Side-chain replacements in a nanobody against a nitrate ABC transporter ATPase

The target is a nitrate ABC transporter ATPase from Coriobacteriia, possibly just one domain of it. Its sequence is: MFDSTKTMREIATEDPLFAEFLVSKGFPFTVDNPITELVTFDDVVNVRQLDRDAFLAEYVEYRAARA

The site combines a loop with neighbouring helices, and the binder facing it is a nanobody that starts as: QVQLVESGGGMVQPGGSLRLSCAASGFDFEFYLLSWVRRAPGKGPEWVSTINILLDIPYYADSVKGRFTISRDNAKNTLYLQMNSLKPEDTALYYCARDSGRGPRGRGPDHWGQGTQVTVSS

The two are predicted to dock like this:
Amino acid sequence: MFDSTKTMREIATEDPLFAEFLVSKGFPFTVDNPITELVTFDDVVNVRQLDRDAFLAEYVEYRAARA
Amino acid sequence: QVQLVESGGGMVQPGGSLRLSCAASGFDFEFYLLSWVRRAPGKGPEWVSTINILLDIPYYADSVKGRFTISRDNAKNTLYLQMNSLKPEDTALYYCARDSGRGPRGRGPDHWGQGTQVTVSS
């Protein structure tokens, strides 16, 4: 569940598998990267011009493969 | 491998200007906090400025506010520091650094370059 006001650190805390998925896609939002406290998923979507729905659909498949 | 290469230092008279560059490679530049840190002769490191590259949000030490401007060019993976109204106390070795860990202003680098010397003297 991705509330647009959550930071990357909040998302990683609530859904560690999504954090793993982000790293697998080349987005380095780990606990050692201090930017995780300063940016949201929407910031990444906007800067990289991601298709939000398609990206999240990839995550659903990623999660299902590991469930 | 992470690399940061500083350039643009030199000798300048008080009141002068210099623009430092930091070429970054080996990591996705946009998703990190990058900083300028300086070390004057006989002194420890002093934080100068940090930028949230992704959002283009800069932060400055009080000693440089209004005189220095941090910026970036994401297409060139390059960080800049425009230094104006330079003073003798700005003389230092200037490092570009990638922040890691727990600094409230983005200090605490895990990688930095060799530095570029800035000398401000009459």
């Amino acid at each position: 569940m991705f509330d647009s006001t959550k930071t990357m650190r909040e998302i990683a805390t609530e859904d560690p598998l999504f954090a793993e998925f982000l790293v697998s896609k080349g987005f380095p939002f780990t606990v050692d990267n201090p930017i995780t406290e300063l940016v949201t998923f929407d910031d990444v979507v906007n800067v990289r011009q991601l298709d939000r729905d398609a990206f999240l659909a990839e995550y659903v498949e990623y999660r299902a493969a590991r469930a | 491998q992470v690399q940061l290469v500083e350039s643009g230092g030199g000798m300048v008279q008080p009141g002068g200007s210099l623009r430092l560059s930091c070429a970054a490679s080996g990591f996705d530049f946009e998703f990190y906090l990058l900083s300028w840190v300086r070390r004057a002769p006989g002194k420890g490191p002093e934080w100068v400025s940090t930028i949230n590259i992704l959002l283009d949000i800069p932060y400055y030490a009080d000693s440089v506010k209004g005189r220095f401007t941090i910026s970036r060019d994401n297409a060139k993976n390059t960080l800049y520091l425009q230094m104006n109204s330079l003073k003798p106390e700005d003389t230092a070795l200037y490092y570009c650094a990638r922040d890691s860990g727990r600094g409230p202003r983005g200090r605490g680098p895990d990688h930095w370059g060799q530095g570029t010397q800035v000398t401000v003297s009459s």

On the target, G26, F27, P28 and F29 form a loop, and N33 leads into a helical stretch bearing P34, I35, E37 and L38. V39 links this to a helix bearing D43, V44, V47 and R48. Residues are numbered sequentially along each chain, not by an antibody scheme. All structures and binding changes here are computed, and none is confirmed by measurement.

In the binder's first recognition loop, CDR1, D28 and E30 form salt bridges with target R48. Binder F31 lies against target F27, P28, F29, V44 and R48, while binder Y32 meets target P28 and N33, and binder L33 meets target P34, I35 and L38. From CDR2, N52 touches target I35, L54 touches V39 and V47, and L55 touches V39 and D43. From CDR3, S100 and G101 hydrogen-bond to the backbone of target D32. Each mutant is made from the template, meaning the best binder so far, and compared with it.

1. D28->F with N52->F: keep or toss? Toss; predicted binding is far worse. In the template, D28 pairs with target R48 and N52 rests on target I35. The mutant cannot be placed reliably, so its contacts are unknown. Losing a charge pair could matter, as could crowding by either new ring, but the two replacements cannot be judged separately.

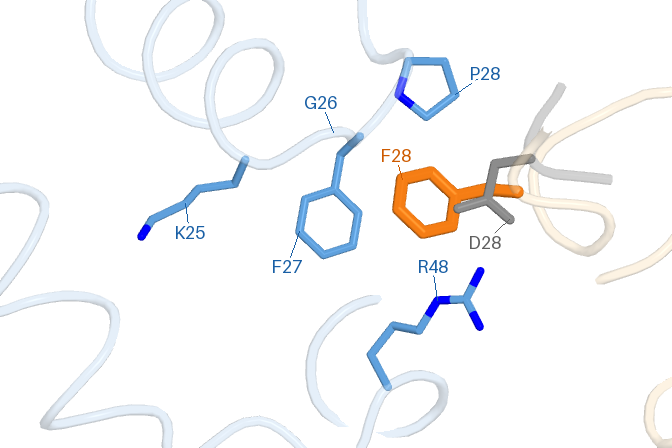
Binder D28->F near target F27, P28 and R48, with the old side chain gray, the new one orange and target residues blue. Throughout, dashed lines are the polar contacts of just the one model drawn; some don't hold up in repeat predictions, and the text doesn't count them.

2. Does Y32->A hurt or help? It hurts predicted binding, and the template stays. The binder's tyrosine lies against target P28 and N33, whereas the alanine mutant has no dependable modelled position. A methyl group probably cannot cover the surface that the ring covers.

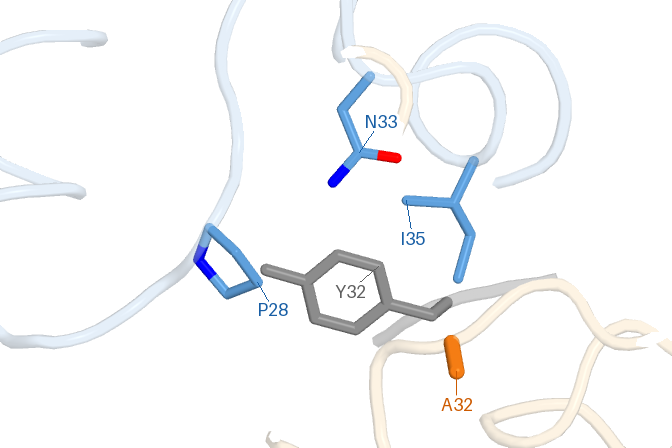
Binder Y32->A beside target P28, N33 and I35.

3. True or false: L54->F with G108->D costs some binding? False; predicted binding improves, and this mutant becomes the template. Binder L54 reaches target V39 and V47, and F54 keeps both while adding F29 and V44. Binder position 108, in CDR3, has no lasting contact before or after. The larger ring plausibly fills this hydrophobic patch better, although neither replacement is tested alone. The gain comes even though binder D28 and F31 lose their contacts with target R48, and binder Y32 leaves target P28.

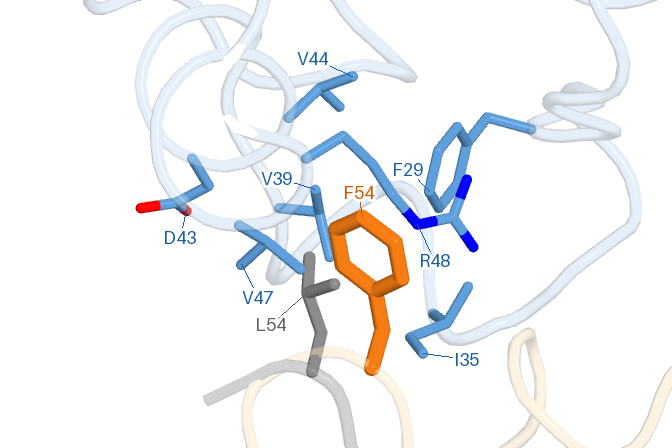
Binder L54->F among target F29, V39, V44 and V47.

4. How does F31->Y with D99->Y stack up against the template? Behind it in predicted binding, so neither is kept. Binder Y31 retains the contacts with target F27, P28 and F29 and the backbone hydrogen bond to N33, and adds hydrogen bonds to target R48 and the G26 backbone. Binder Y99 grazes target N33 as well as P34, and binder F54 now reaches target R48. These added contacts do not explain the decline, though a new hydrogen bond need not repay the cost of taking polar groups out of water.

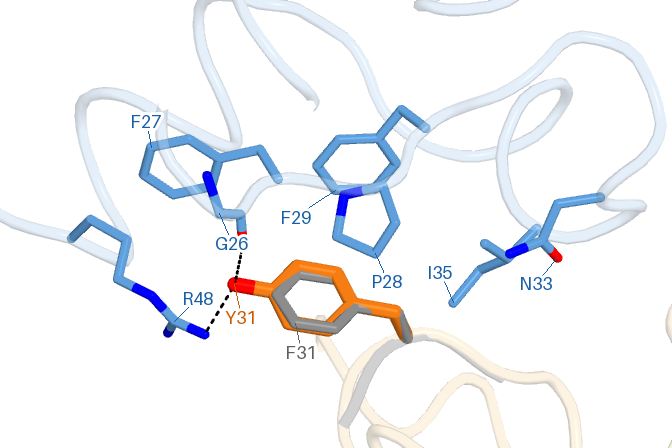
Binder F31->Y with target G26, F27, P28, F29, N33 and R48.

5. Keep or toss N52->I? Either would do; predicted binding is about the same, and the template retains asparagine. Isoleucine still touches target I35 and extends to L38, while binder F54 picks up target F27. A hydrophobic side chain seems acceptable beside these hydrophobic residues, but the extra contact brings no clear advantage.

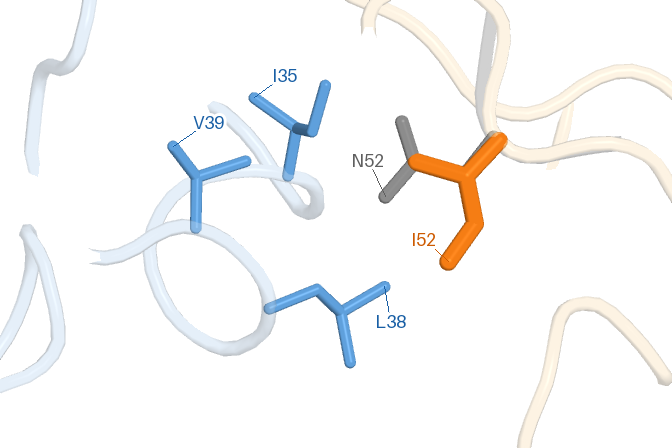
Binder N52->I beside target I35, L38 and V39.

6. Does F31->I with F54->L hurt or help? It hurts predicted binding badly, and both rings stay. In the template, F31 covers target F27, P28 and F29, and F54 covers target F29, V39, V44 and V47. No trustworthy arrangement emerges for the mutant. Smaller aliphatic side chains may fill these neighbouring patches poorly. The starting binder does find its place with L54, which casts suspicion on I31 without isolating it.

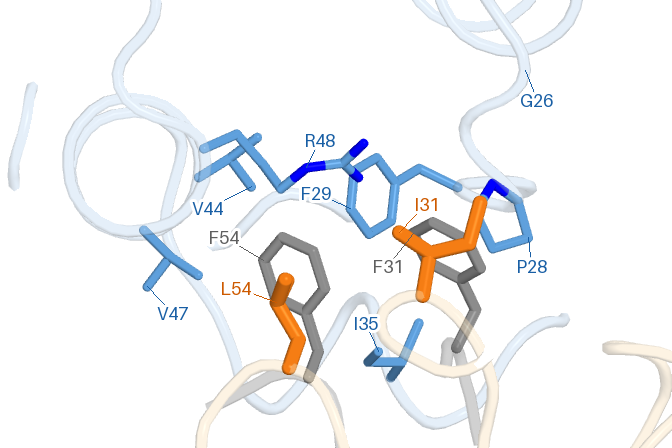
Binder F31->I and F54->L with target P28, F29, V44 and V47.

7. True or false: N52->V weakens binding? True, and the predicted loss is large, so N52 stays. Valine touches target I35, just as asparagine does, and the contacts leave the drop unexplained. Isoleucine, only one carbon larger, is tolerated here, so similar side chains cannot be assumed to behave alike.

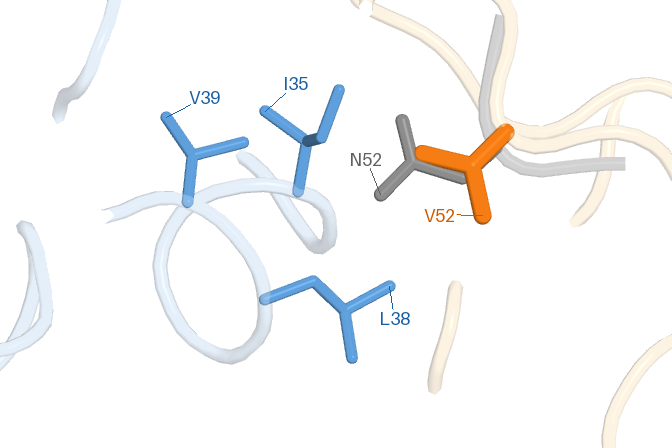
Binder N52->V beside target I35, L38 and V39.

8. Where does N52->L with R102->G stand against the template? Roughly level in predicted binding, so the template is unchanged. Like isoleucine, binder L52 adds target L38 to the contact with I35. In CDR3, R102 sits near another positive charge, target R9, while glycine there makes no persistent contact. Elsewhere, binder F31 gains target I35 and binder L55 loses target V39. Any relief from repulsion may be small, or offset by the other changes.

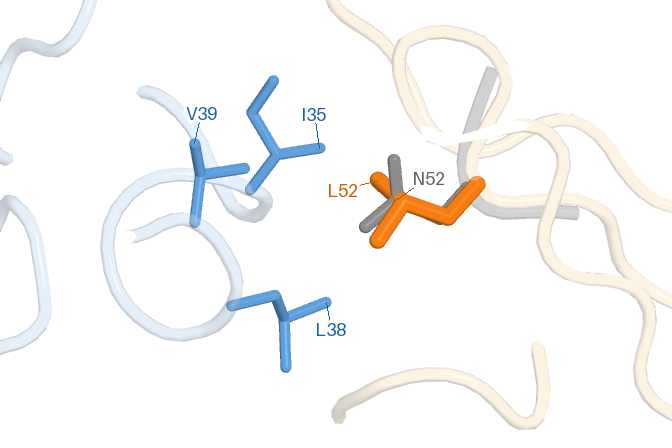
Binder N52->L beside target I35, L38 and V39.

9. Is F31->S with R102->L one to keep or toss? Toss; computed binding falls steeply. The pair removes the binder's ring from target F27, P28 and F29 and its positive charge from beside target R9. The resulting complex is too uncertain to read for contacts. The lost ring is a plausible cause, but this pair cannot separate it from the new leucine.

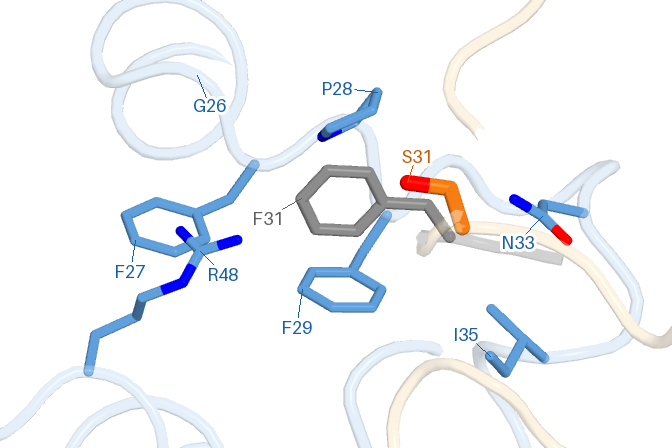
Binder F31->S near target F27, P28, F29 and N33, with the mutant laid onto the template's pose.

10. Does L33->I help or hurt? Neither, by prediction, and the template keeps leucine. Both side chains lie against target I35 and L38, but isoleucine gives up target P34. Binder R102 also ceases to sit close to target R9. The two isomers appear to serve this hydrophobic surface about equally well.

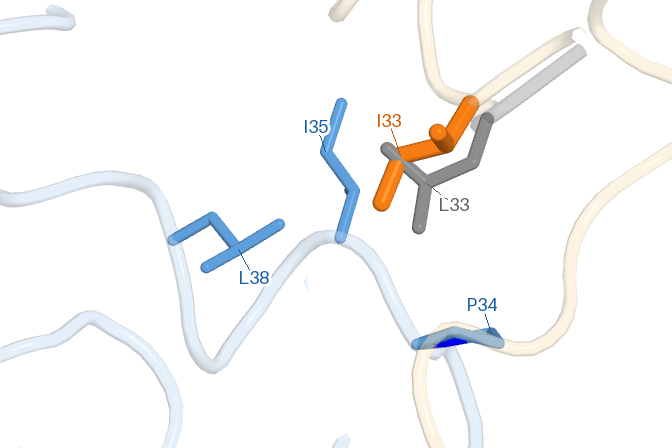
Binder L33->I with target P34, I35 and L38.

11. True or false: F54->I with L55->T costs binding? True; much of the predicted binding is lost, and the pair is dropped. Binder F54 spans target F29, V39, V44 and V47, and binder L55 rests on target V39 and D43. The mutant has no convincing placement. Both new side chains are smaller and branch next to the backbone, and threonine is polar, so together they probably cover this patch poorly.

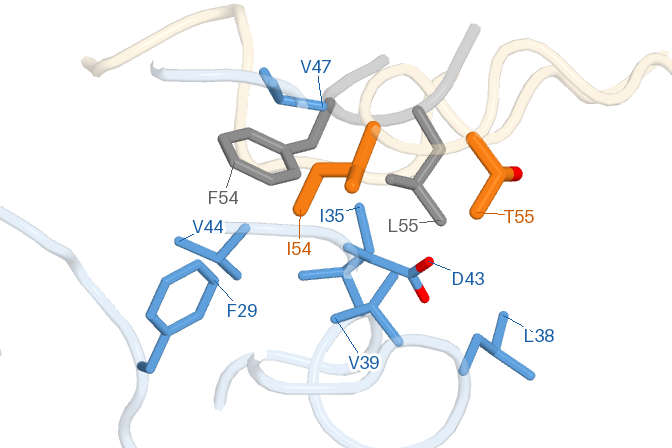
Binder F54->I and L55->T with target F29, V39, D43, V44 and V47.

12. How does D99->P with R102->A compare with the template? It comes out ahead in predicted binding and becomes the new template. Binder position 99 only brushes target P34, before and after. At binder position 102, an arginine near target R9 gives way to an alanine nestled against target P34, E37 and L38. A methyl group may both avoid repulsion and supply packing that glycine cannot. Proline may also steady CDR3, so the credit belongs to the pair.

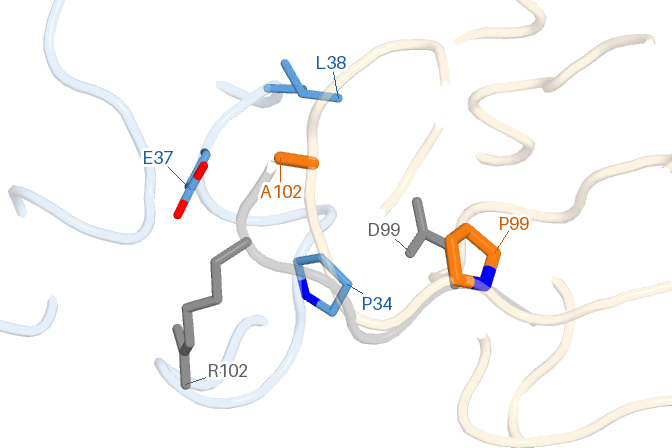
Binder R102->A and D99->P near target P34, E37 and L38, with the old binder laid onto the new pose.

13. F31->S on its own: keep or toss? Toss; predicted binding is far worse. Serine preserves the contacts with target P28 and F29 and the backbone hydrogen bond to N33, and adds a hydrogen bond to R48, but it loses target F27. Binder D28 regains its salt bridge with target R48, binder Y32 returns to target P28, and binder F54 reaches target D43. These gains do not compensate, which suggests that the phenyl ring's fit against the target loop is hard to replace.

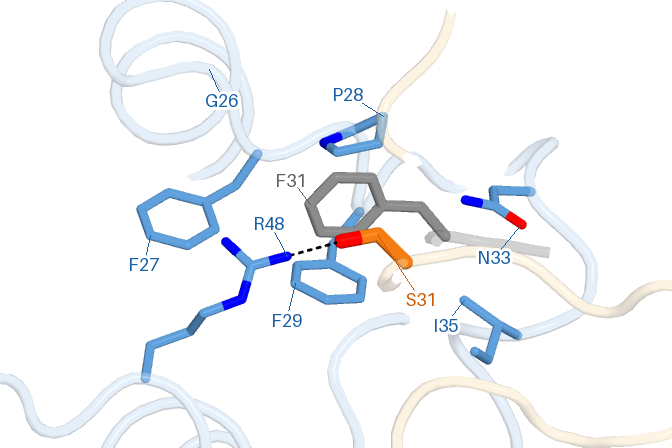
Binder F31->S with target F27, P28, F29, N33 and R48.

14. Does S100->A hurt or help? Neither; modelled binding is about the same, and serine stays. In this template, binder S100 only skims target P34, and alanine does likewise. The hydroxyl seems to contribute little here.

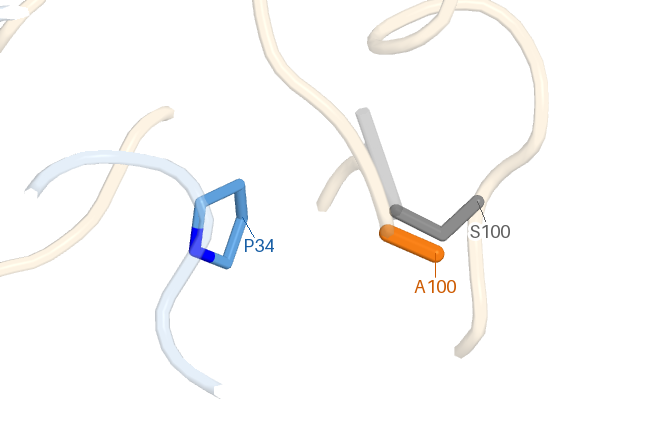
Binder S100->A beside target P34.

15. True or false: P109->F sacrifices some binding? False; predicted binding improves, and F109 joins the template. Neither proline nor phenylalanine at this CDR3 position makes steady contact with the target, so contacts do not account for the gain. An effect on the loop's shape is possible, but remains conjecture.

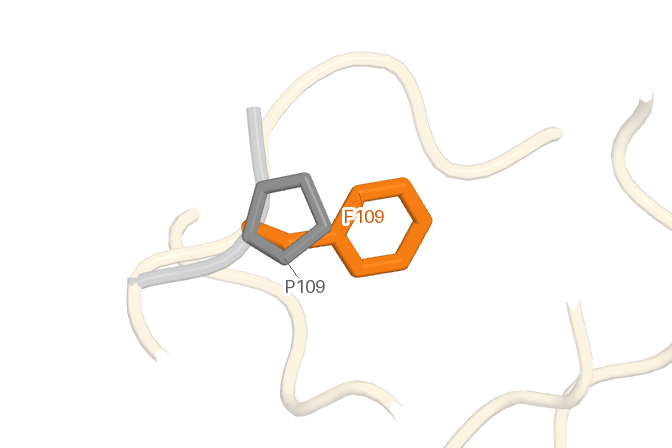
Binder P109->F, with no target residue close enough to be drawn.

16. How does L33->K with G101->Y measure up to the template? Far behind in predicted binding, so neither is carried forward. Binder L33 lies on target I35 and L38, and binder G101 lightly touches target P34. The mutant's position on the target is unresolved. Lysine may bring a charge onto a hydrophobic surface, and tyrosine may crowd the interface or distort CDR3; either or both could be responsible.

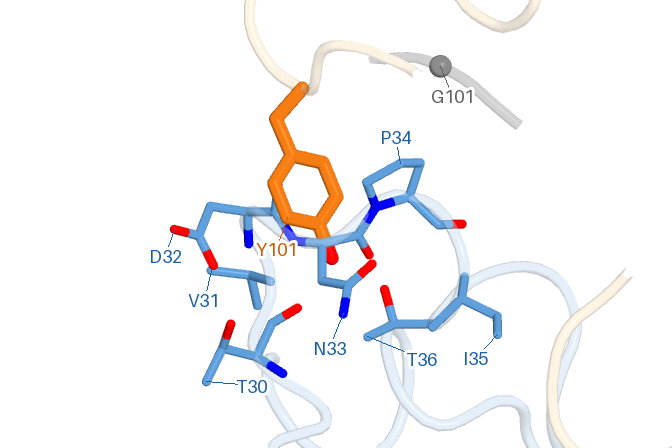
Binder G101->Y near target D32, N33, P34 and I35, with the mutant laid onto the template's pose.

The best design overall is mutant 15, which carries L54->F, D99->P, R102->A, G108->D and P109->F. Its predicted binding is far better than that of the starting binder, and its interface is modelled with confidence. Its sequence is: QVQLVESGGGMVQPGGSLRLSCAASGFDFEFYLLSWVRRAPGKGPEWVSTINIFLDIPYYADSVKGRFTISRDNAKNTLYLQMNSLKPEDTALYYCARPSGAGPRGRDFDHWGQGTQVTVSS

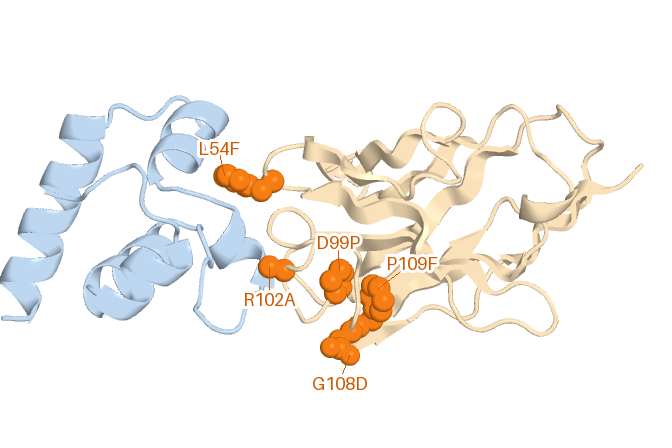
The whole final complex, with the target pale blue, the binder pale orange and side chains that differ from the start as orange spheres.

What, then, does this target want from a binder? The predictions favor hydrophobic packing built around two phenylalanines: binder F31 on target F27, P28 and F29, and binder F54 on target F29, V39, V44 and V47. Around these, they favor tyrosine over alanine at binder position 32, beside target N33, and accept leucine or isoleucine at binder position 33, against target I35 and L38. The best design also keeps L55 on target V39 and D43, and E30 paired with target R48. Binder position 52 accepts asparagine, isoleucine and apparently leucine.

In CDR3, the predictions favor a small alanine at 102, against target P34, E37 and L38, together with proline at 99. They also favor binder F109, for reasons the contacts do not reveal, while the separate value of D108 is unknown.

The clearest binder replacements to avoid are F31->S, Y32->A and N52->V, each predicted to weaken binding on its own. Paired replacements also counsel against tyrosine or isoleucine at 31, smaller side chains at 54 and 55, phenylalanines at 28 and 52, and lysine at 33 with tyrosine at 101. In these predictions, extra hydrogen bonds and salt bridges are no substitute for a well-placed ring.